The target is diflavin flavoprotein A 1 from Planctomycetia, possibly a single domain of it.

Target sequence: MSDPLPVLGRVPSGIFILTIGRGERATGMLASWVMQAGFEPPCVTVAVKRGRYVAEWLAAGEPFVLNVVGEKQHQFLKQFGKGFEPGEAAFEGVDVEAASNGVPALVGVVGRLECLPVSHVDSGDHLIFLATVTGGELSSAELPPMVHVRKSGANY

Starting minibinder sequence: GEEERQALHEQSMEVIRAYKEEPSEELLEELRELLAEMFAQMGVEQLDEAEAKFEELKEVAEGDEEAEDVVDYAYDNYLLDVYQEDYGLN

Structure prediction before any mutation:
């Protein structure tokens, strides 16, 4: 009997900060299971673990931003890696600007995608959101994006 | 333990110094292996220690792009591993 988990672990992923919400409720979380899912309209999928409150906001159709993390940008891993409780200040110590959809976007990343959830499917322990990309900006074209390859598919 | 991590840390800094004096791919590979071994012994409870050691390594590597890249890569992977296991991405 073969074990698929080591193979799943070798599927490379990008590293993103998903930002969502406006004003004082705005927050961010580290995300790695993001994939382009179409050209017309441009769209992505984003997997979010069930039970995270961000999944509820996405299911309600709240616009969000995917901030593409670059190589060596460990400060964003440190800032967002632990996650935040609802209402907790997520952006202290990082520079942000408002994206066109009103959501905070991180300054200094490779680029950003402004997204609007369309639908989702349940994979079991995650919700997989399909979102249209309504805009975006490539901010640091020379900065290589961070890529993550795992040893095992049993965790992120 | 802590003593082994400190020894690996000191060895890594010496390899960086040697690389800056006489660059070679062999020294870069040695550096990658030492850093990987050192960081593999650190989990979430060592976040402050890992940051302090990273900052010292960056100081020694300062001015040498290749050495700095190896140090940055090792630390980024440590952070991804820690947040993968203890907090979960996504």
């Amino acid at each position: 009997m073969s074990d698929p988990l080591p193979v799943l672990g070798r599927v490379p992923s990008g590293i993103f900060i998903l930002t969502i919400g406006r004003g004082e409720r705005a927050t961010g979380m580290l995300a790695s299971w993001v994939m382009q899912a179409g050209f017309e309209p441009p769209c992505v999928t984003v997997a979010v673990k069930r039970g995270r409150y961000v999944a509820e906001w996405l299911a309600a159709g709240e616009p969000f931003v995917l901030n593409v993390v670059g190589e060596k940008q460990h400060q964003f891993l440190k800032q967002f890696g632990k996650g935040f409780e609802p209402g907790e200040a997520a952006f202290e110590g990082v520079d942000v600007e408002a994206a066109s959809n009103g959501v905070p976007a991180l300054v200094g990343v490779v680029g950003r995608l402004e997204c609007l959830p369309v639908s989702h499917v349940d994979s079991g322990d995650h919700l997989i959101f399909l979102a249209t990309v309504t805009g975006g900006e490539l901010s640091s074209a020379e900065l290589p994006p961070m890529v993550h390859v795992r040893k095992s598919g049993a965790n992120y | 333990g802590e003593e082994e991590r400190q020894a690996l840390h000191e060895q890594s800094m010496e390899v960086i110094r040697a690389y800056k004096e006489e660059p070679s791919e062999e020294l870069l590979e040695e550096l990658r292996e030492l850093l990987a071994e050192m960081f593999a012994q650190m989990g979430v409870e060592q976040l402050d220690e890992a940051e302090a050691k990273f900052e010292e390594l960056k100081e020694v590597a300062e001015g040498d792009e290749e050495a700095e890249d190896v140090v940055d890569y090792a630390y980024d992977n440590y952070l991804l591993d820690v947040y993968q296991e203890d907090y979960g991405l996504n």

All structures and effects on binding described here are computed estimates, and none has been tested experimentally.

## Mutant 1

The starting design, as the first lead, received Phe54Ile in helix 3 and Asp72Glu, Leu79Tyr and Tyr83Glu in helix 4. Phe54 had packed against target His74, Asp72 against target Lys72, and Leu79 and Tyr83 along the target's His74–Lys82 helix. Our calculations indicated that the set strongly disfavored complex formation. No reliable pose emerged, and no single mutation could be blamed.

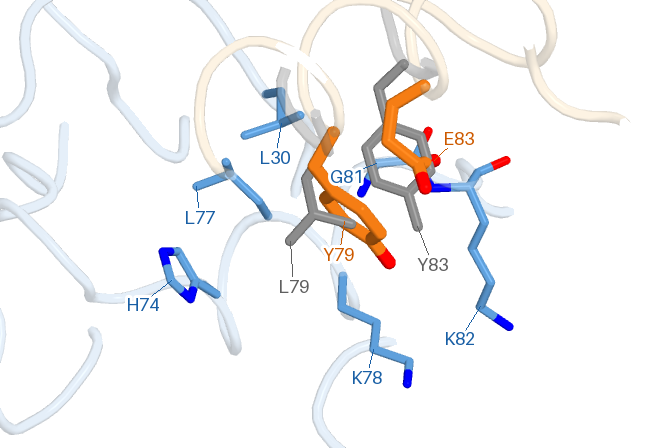
Tyr83Glu and Leu79Tyr near target His74, Leu77, Lys78 and Lys82, with old side chains gray, new ones orange and target residues blue. Throughout, dashed lines are the polar contacts of just the one model drawn; the text goes by what most predictions agree on, which may be fewer bonds.

## Mutant 2

Leu47Phe and Asp72Thr were combined with Gly88Trp and Asn90Trp in the binder's terminal loop. Leu47 had grazed target Lys82, Asp72 touched target Lys72, and Gly88 hydrogen-bonded to target Arg52. Asn90 had bonded to target Leu30, Ser32, Lys49 and Arg52. Predicted binding fell sharply, with no dependable pose. Two tryptophans may have overcrowded the loop.

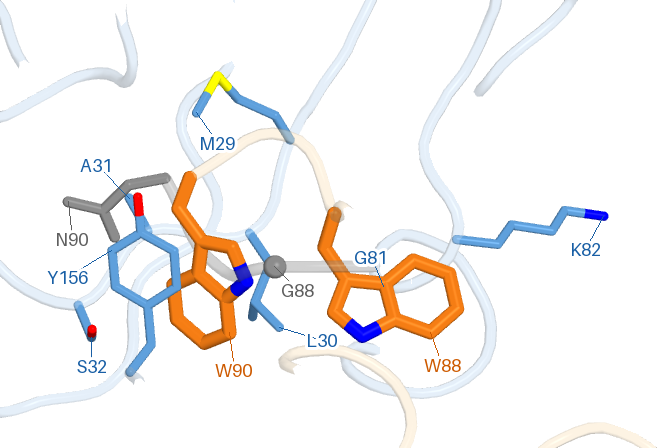
Asn90Trp and Gly88Trp near target Leu30, Ser32, Lys82 and Tyr156.

## Mutant 3

This mutant carried Glu51Ile, Phe54Met, Leu79Phe and Leu89Pro. Glu51, in helix 3, had formed a salt bridge with target Lys78. Phe54 and Leu79 had touched target His74, and Leu89 target Leu30 and Tyr156. The binder ended up binding far worse in the model, its placement uncertain. Proline restricts the backbone and cannot donate a hydrogen bond, but its role was not isolated.

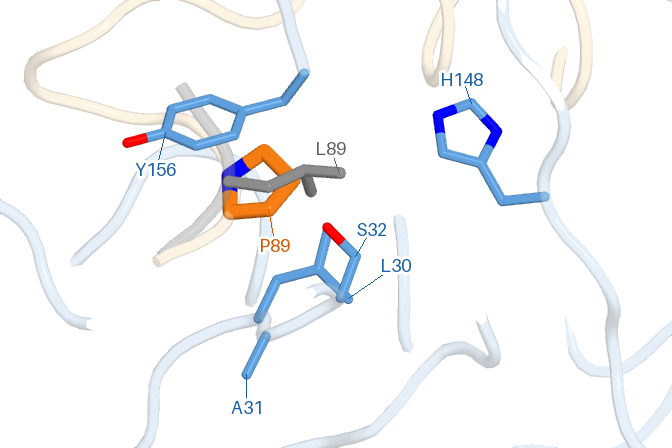
Leu89Pro near target Leu30, His148 and Tyr156.

## Mutant 4

Leu89Ile altered a loop residue that packed against target Leu30 and Tyr156. With it installed, the binder was predicted to be equivalent, and the lead was unchanged. Isoleucine kept both contacts, while the backbone hydrogen bond switched from target Tyr156 to Arg52. Either aliphatic side chain apparently fitted.

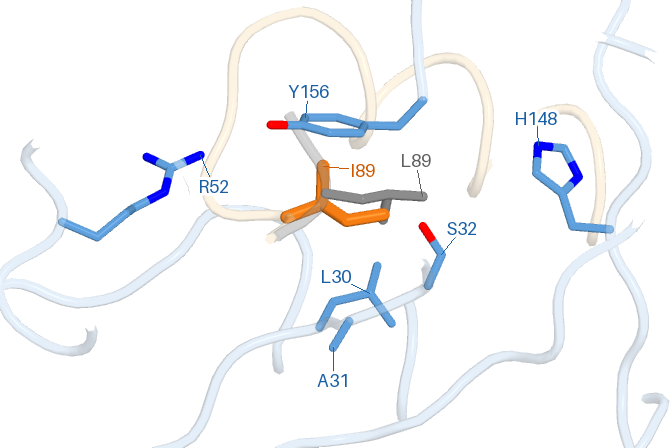
Leu89Ile near target Leu30, Arg52 and Tyr156.

## Mutant 5

Tyr87Phe removed the hydroxyl from a loop residue that lay against target Lys82 and bonded through its backbone to target Arg52. Our calculations indicated a neutral effect on complex formation. Both contacts survived, suggesting that the hydroxyl contributed little.

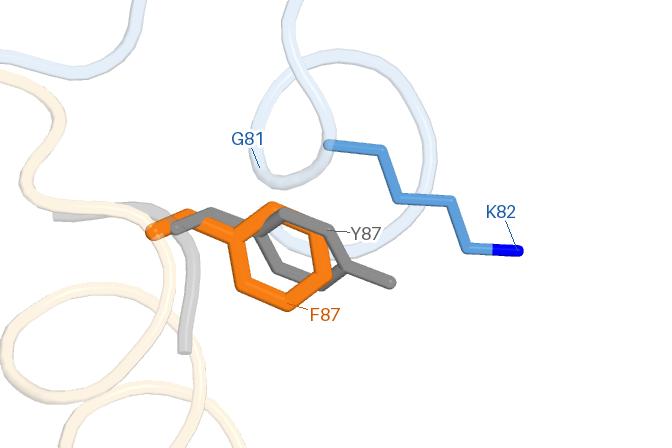
Tyr87Phe beside target Gly81 and Lys82.

## Mutant 6

Asp76Gln, Leu80His, Tyr83Met and Asn90Gln came next. Asp76 had hydrogen-bonded to target Lys72 and His74, and Leu80 packed against target Ile15, Leu77 and His148. Tyr83 had covered the target helix, and Asn90 anchored the loop. The combination was computed to weigh heavily against binding and gave no trustworthy pose. Polar histidine in a largely hydrophobic site was one possible cause.

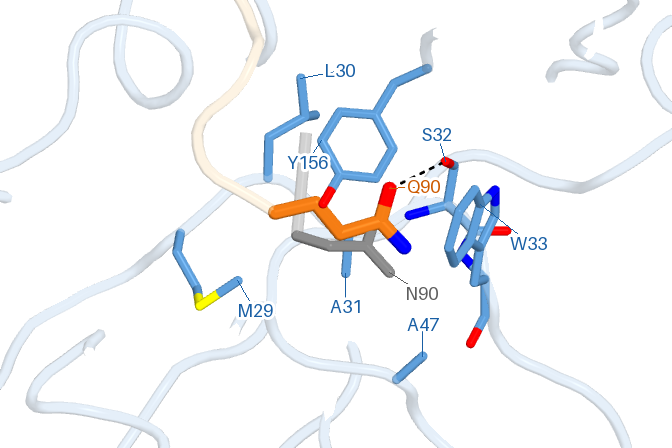
Asn90Gln near target Leu30, Ser32, Trp33 and Tyr156.

## Mutant 7

Asp69Phe replaced a helix 4 residue that formed a salt bridge with target Lys72. The binder was predicted to bind worse, and its pose was unresolved. An aromatic ring may suit these charged surroundings poorly, though no contacts were available to confirm this.

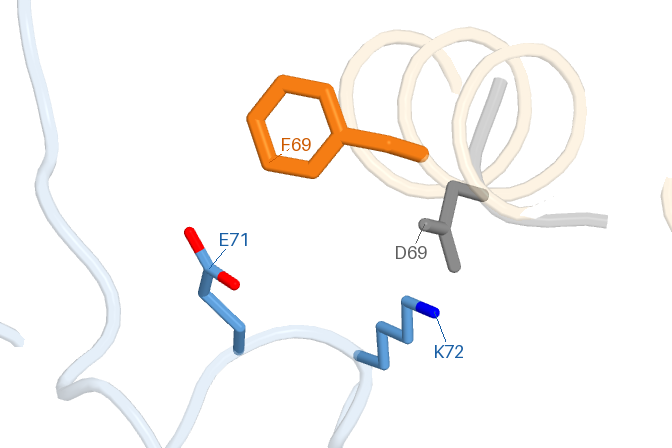
Asp69Phe beside target Glu71 and Lys72.

## Mutant 8

Glu51Asn, Leu80Ile, Tyr83Phe and Leu89Ile changed the salt bridge to target Lys78 and three residues packing on the target, notably against Leu77 and Leu30. The modeled binder was about equivalent, so the starting design remained the lead. Asn51 made no stable contact, Ile80 and Ile89 preserved their packing, and Phe83 retained only target Gly81 and Lys82. The salt bridge seemed dispensable in this combination.

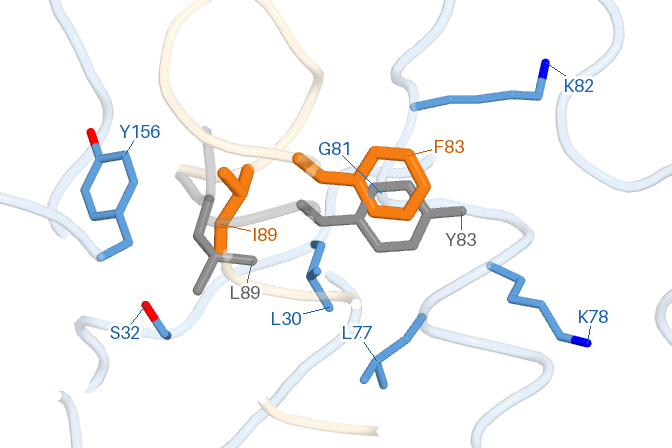
Leu89Ile and Tyr83Phe near target Leu30, Gly81, Lys82 and Tyr156.

## Mutant 9

Asp76Gln and Gln84Asp in helix 4 joined Tyr87Asp and Leu89Ile in the loop. Asp76 had bonded to target Lys72 and His74. Gln84 had touched target Asn155 and Tyr156, Tyr87 target Lys82, and Leu89 target Leu30 and Tyr156. Our calculations indicated that the set strongly favored complex formation, and it became the current lead.

Asp87 formed salt bridges with target Lys49 and Arg52. Gln76 traded the old hydrogen bonds for one to the backbone of target Val147, Asp84 bonded to the backbone of target Tyr156, and Ile89 kept its packing. Leu89Ile had been neutral alone, so the new polar contacts probably mattered more, though their shares could not be separated.

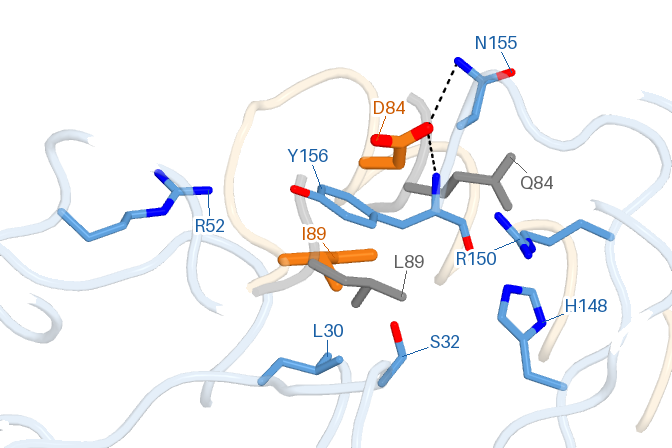
Leu89Ile and Gln84Asp near target Leu30, Arg52, Asn155 and Tyr156.

## Mutant 10

Gly88Lys added a side chain where the loop only brushed the target, around Leu30, Arg52 and Gly81. The mutation was predicted to favor binding and was carried into the current lead. Lys88 packed against target Gly81, Lys82 and Gly83, while binder Tyr83 shifted from target Lys82 to Leu30. The long, flexible side chain probably covered surface that glycine could not reach.

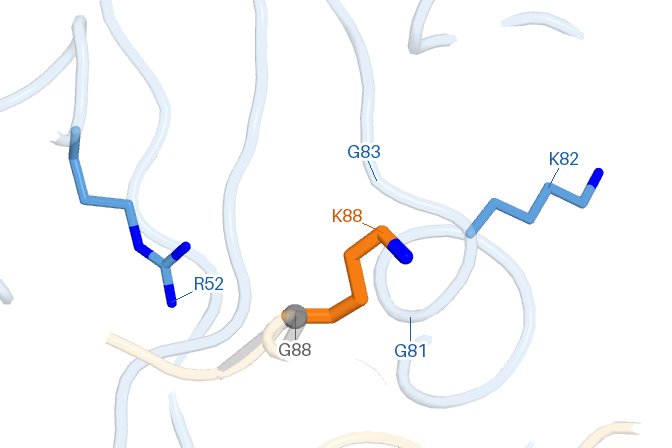
Gly88Lys beside target Arg52, Gly81, Lys82 and Gly83.

## Mutant 11

Gln76Phe replaced the residue touching target Met146 and hydrogen-bonding to target Val147. The binder ended up with far weaker predicted binding. Phe76 packed against target His74, Leu77 and Met146 but lost the hydrogen bond. Both aspartate and glutamine had bonded to the target backbone here, suggesting that extra packing could not replace a polar group.

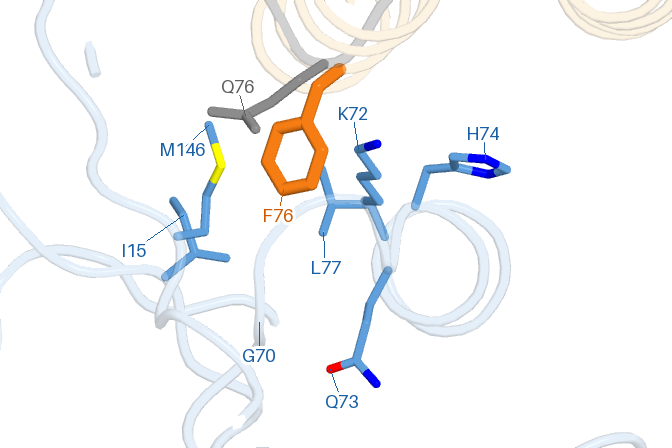
Gln76Phe among target His74, Leu77 and Met146.

## Mutant 12

This mutant combined Asp69Glu, Tyr73Phe, Tyr83Phe and Asp87Asn. Asp69 had paired with target Lys72, Tyr73 in helix 4 grazed target Val147 and Val149, Tyr83 lay on target Leu30 and the adjacent helix, and Asp87 paired with target Lys49 and Arg52. The result was predicted to be an inferior binder. Glu69 and Phe73 made no lasting contacts, and Phe83 lost target Leu30. Asn87 offered hydrogen bonds in place of salt bridges, so lost charge was a plausible cause.

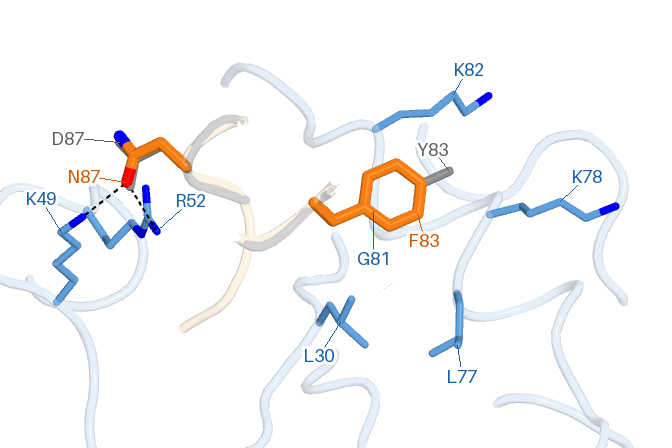
Tyr83Phe and Asp87Asn near target Leu30, Lys49, Arg52 and Leu77.

## Mutant 13

Glu51Pro, Phe54Leu, Asp84Arg and Asp87Gly changed residues contacting, respectively, target Lys78, His74, Tyr156 and the Lys49–Arg52 pair. Our calculations indicated that complex formation was greatly disfavored. Pro51 and Leu54 scarcely reached the target, and Gly87 lost both salt bridges, although Arg84 bonded to target Asn155 and Tyr156. Those losses, and perhaps a proline distorting helix 3, could all have contributed.

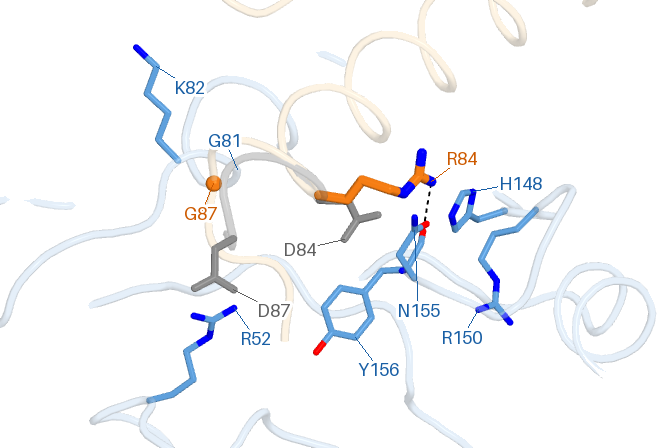
Asp84Arg and Asp87Gly near target Arg52, Lys82, Asn155 and Tyr156.

## Mutant 14

Asp69Glu lengthened an acid that paired with target Lys72 but also lay near the like-charged target Glu71. Its predicted influence on binding was neutral. Glu69 held no steady contact, so losing the attraction and the repulsion may have canceled out.

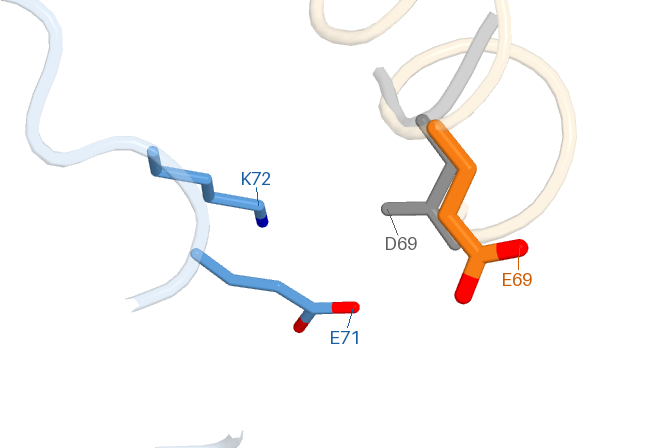
Asp69Glu beside target Glu71 and Lys72.

## Mutant 15

Asp69Met removed the charge facing target Glu71 and Lys72. The modeled binder bound about as well as before. Met69 merely grazed target Glu71. This lead evidently did not need the salt bridge, so the earlier setback with phenylalanine may have reflected ring bulk or the weaker starting design.

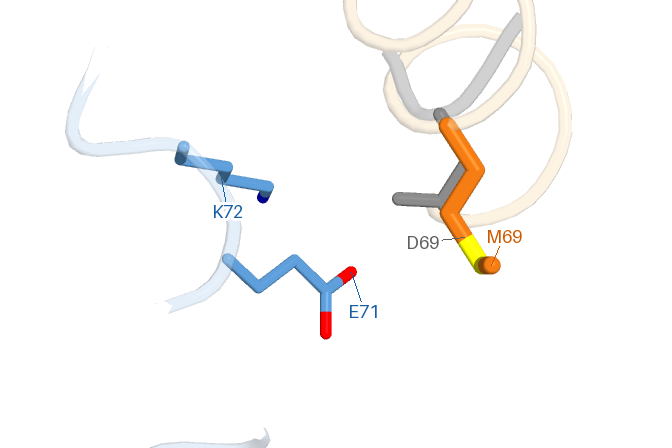
Asp69Met beside target Glu71 and Lys72.

## Mutant 16

Tyr83Phe altered the ring resting on target Leu30, Leu77, Lys78 and Gly81. With it installed, the binder was predicted to match the current lead, which was retained. All these contacts persisted, so the hydroxyl seemed unnecessary. Since Asp69Glu was also neutral alone, Asp87Asn became the likeliest, though unproven, culprit in mutant 12.

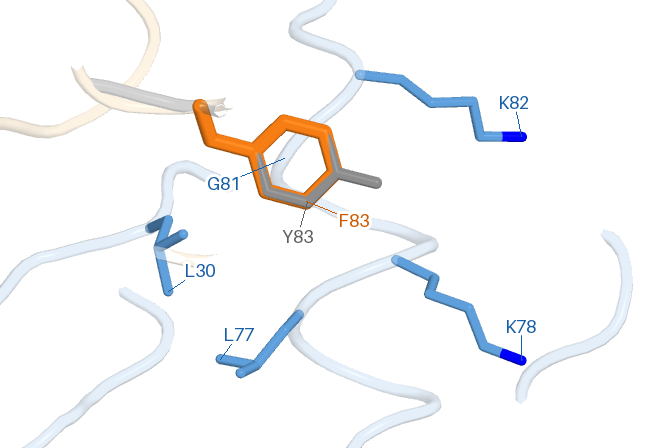
Tyr83Phe against target Leu30, Leu77, Lys78 and Gly81.

## Mutant 17

Lys88Ala shortened the side chain lying on target Gly81, Lys82 and Gly83. Our calculations indicated that it disfavored complex formation, and lysine was kept. Ala88 only skimmed the surface, as glycine had, supporting the idea that reach mattered here.

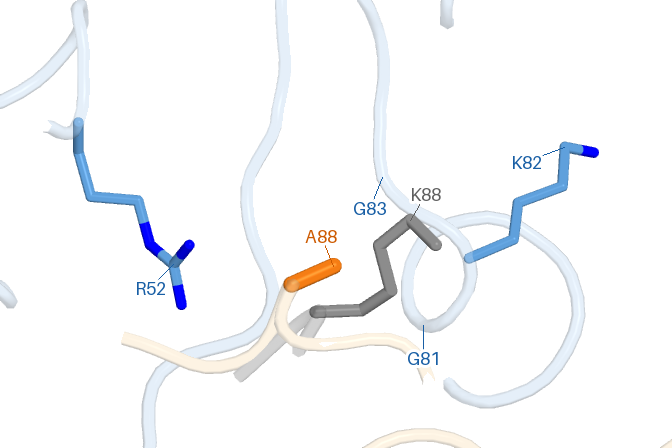
Lys88Ala beside target Arg52, Gly81, Lys82 and Gly83.

## What the predictions favor

The best design was mutant 10, carrying Asp76Gln, Gln84Asp, Tyr87Asp, Gly88Lys and Leu89Ile. Its interface was confidently modeled, and it was predicted to bind far better than the starting design.

Final sequence: GEEERQALHEQSMEVIRAYKEEPSEELLEELRELLAEMFAQMGVEQLDEAEAKFEELKEVAEGDEEAEDVVDYAYQNYLLDVYDEDDKIN

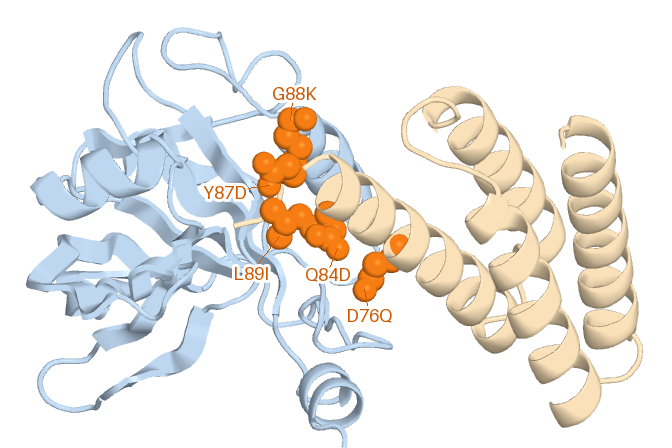
The final complex, with the target pale blue, the binder pale orange and side chains that differ from the start as orange spheres.

Helix 4 and the terminal loop carried most of the interface. The predictions favored aliphatic residues at binder positions 79, 80 and 89 and an aromatic ring at 83, covering target Ile15, Leu30, Leu77 and Tyr156. They also favored polar residues at 76 and 84 that bond to the target backbone, an acid at 87 facing target Lys49 and Arg52, and a long side chain such as lysine at 88. Asn90 made many hydrogen bonds and was best retained, although it was never varied alone. Position 69 accepted glutamate or methionine.

The models argued against phenylalanine at 69 or 76 and alanine at 88. Less certainly, because they appeared only in combinations, the changes to avoid included prolines, tryptophans in the loop and neutralizing Asp87.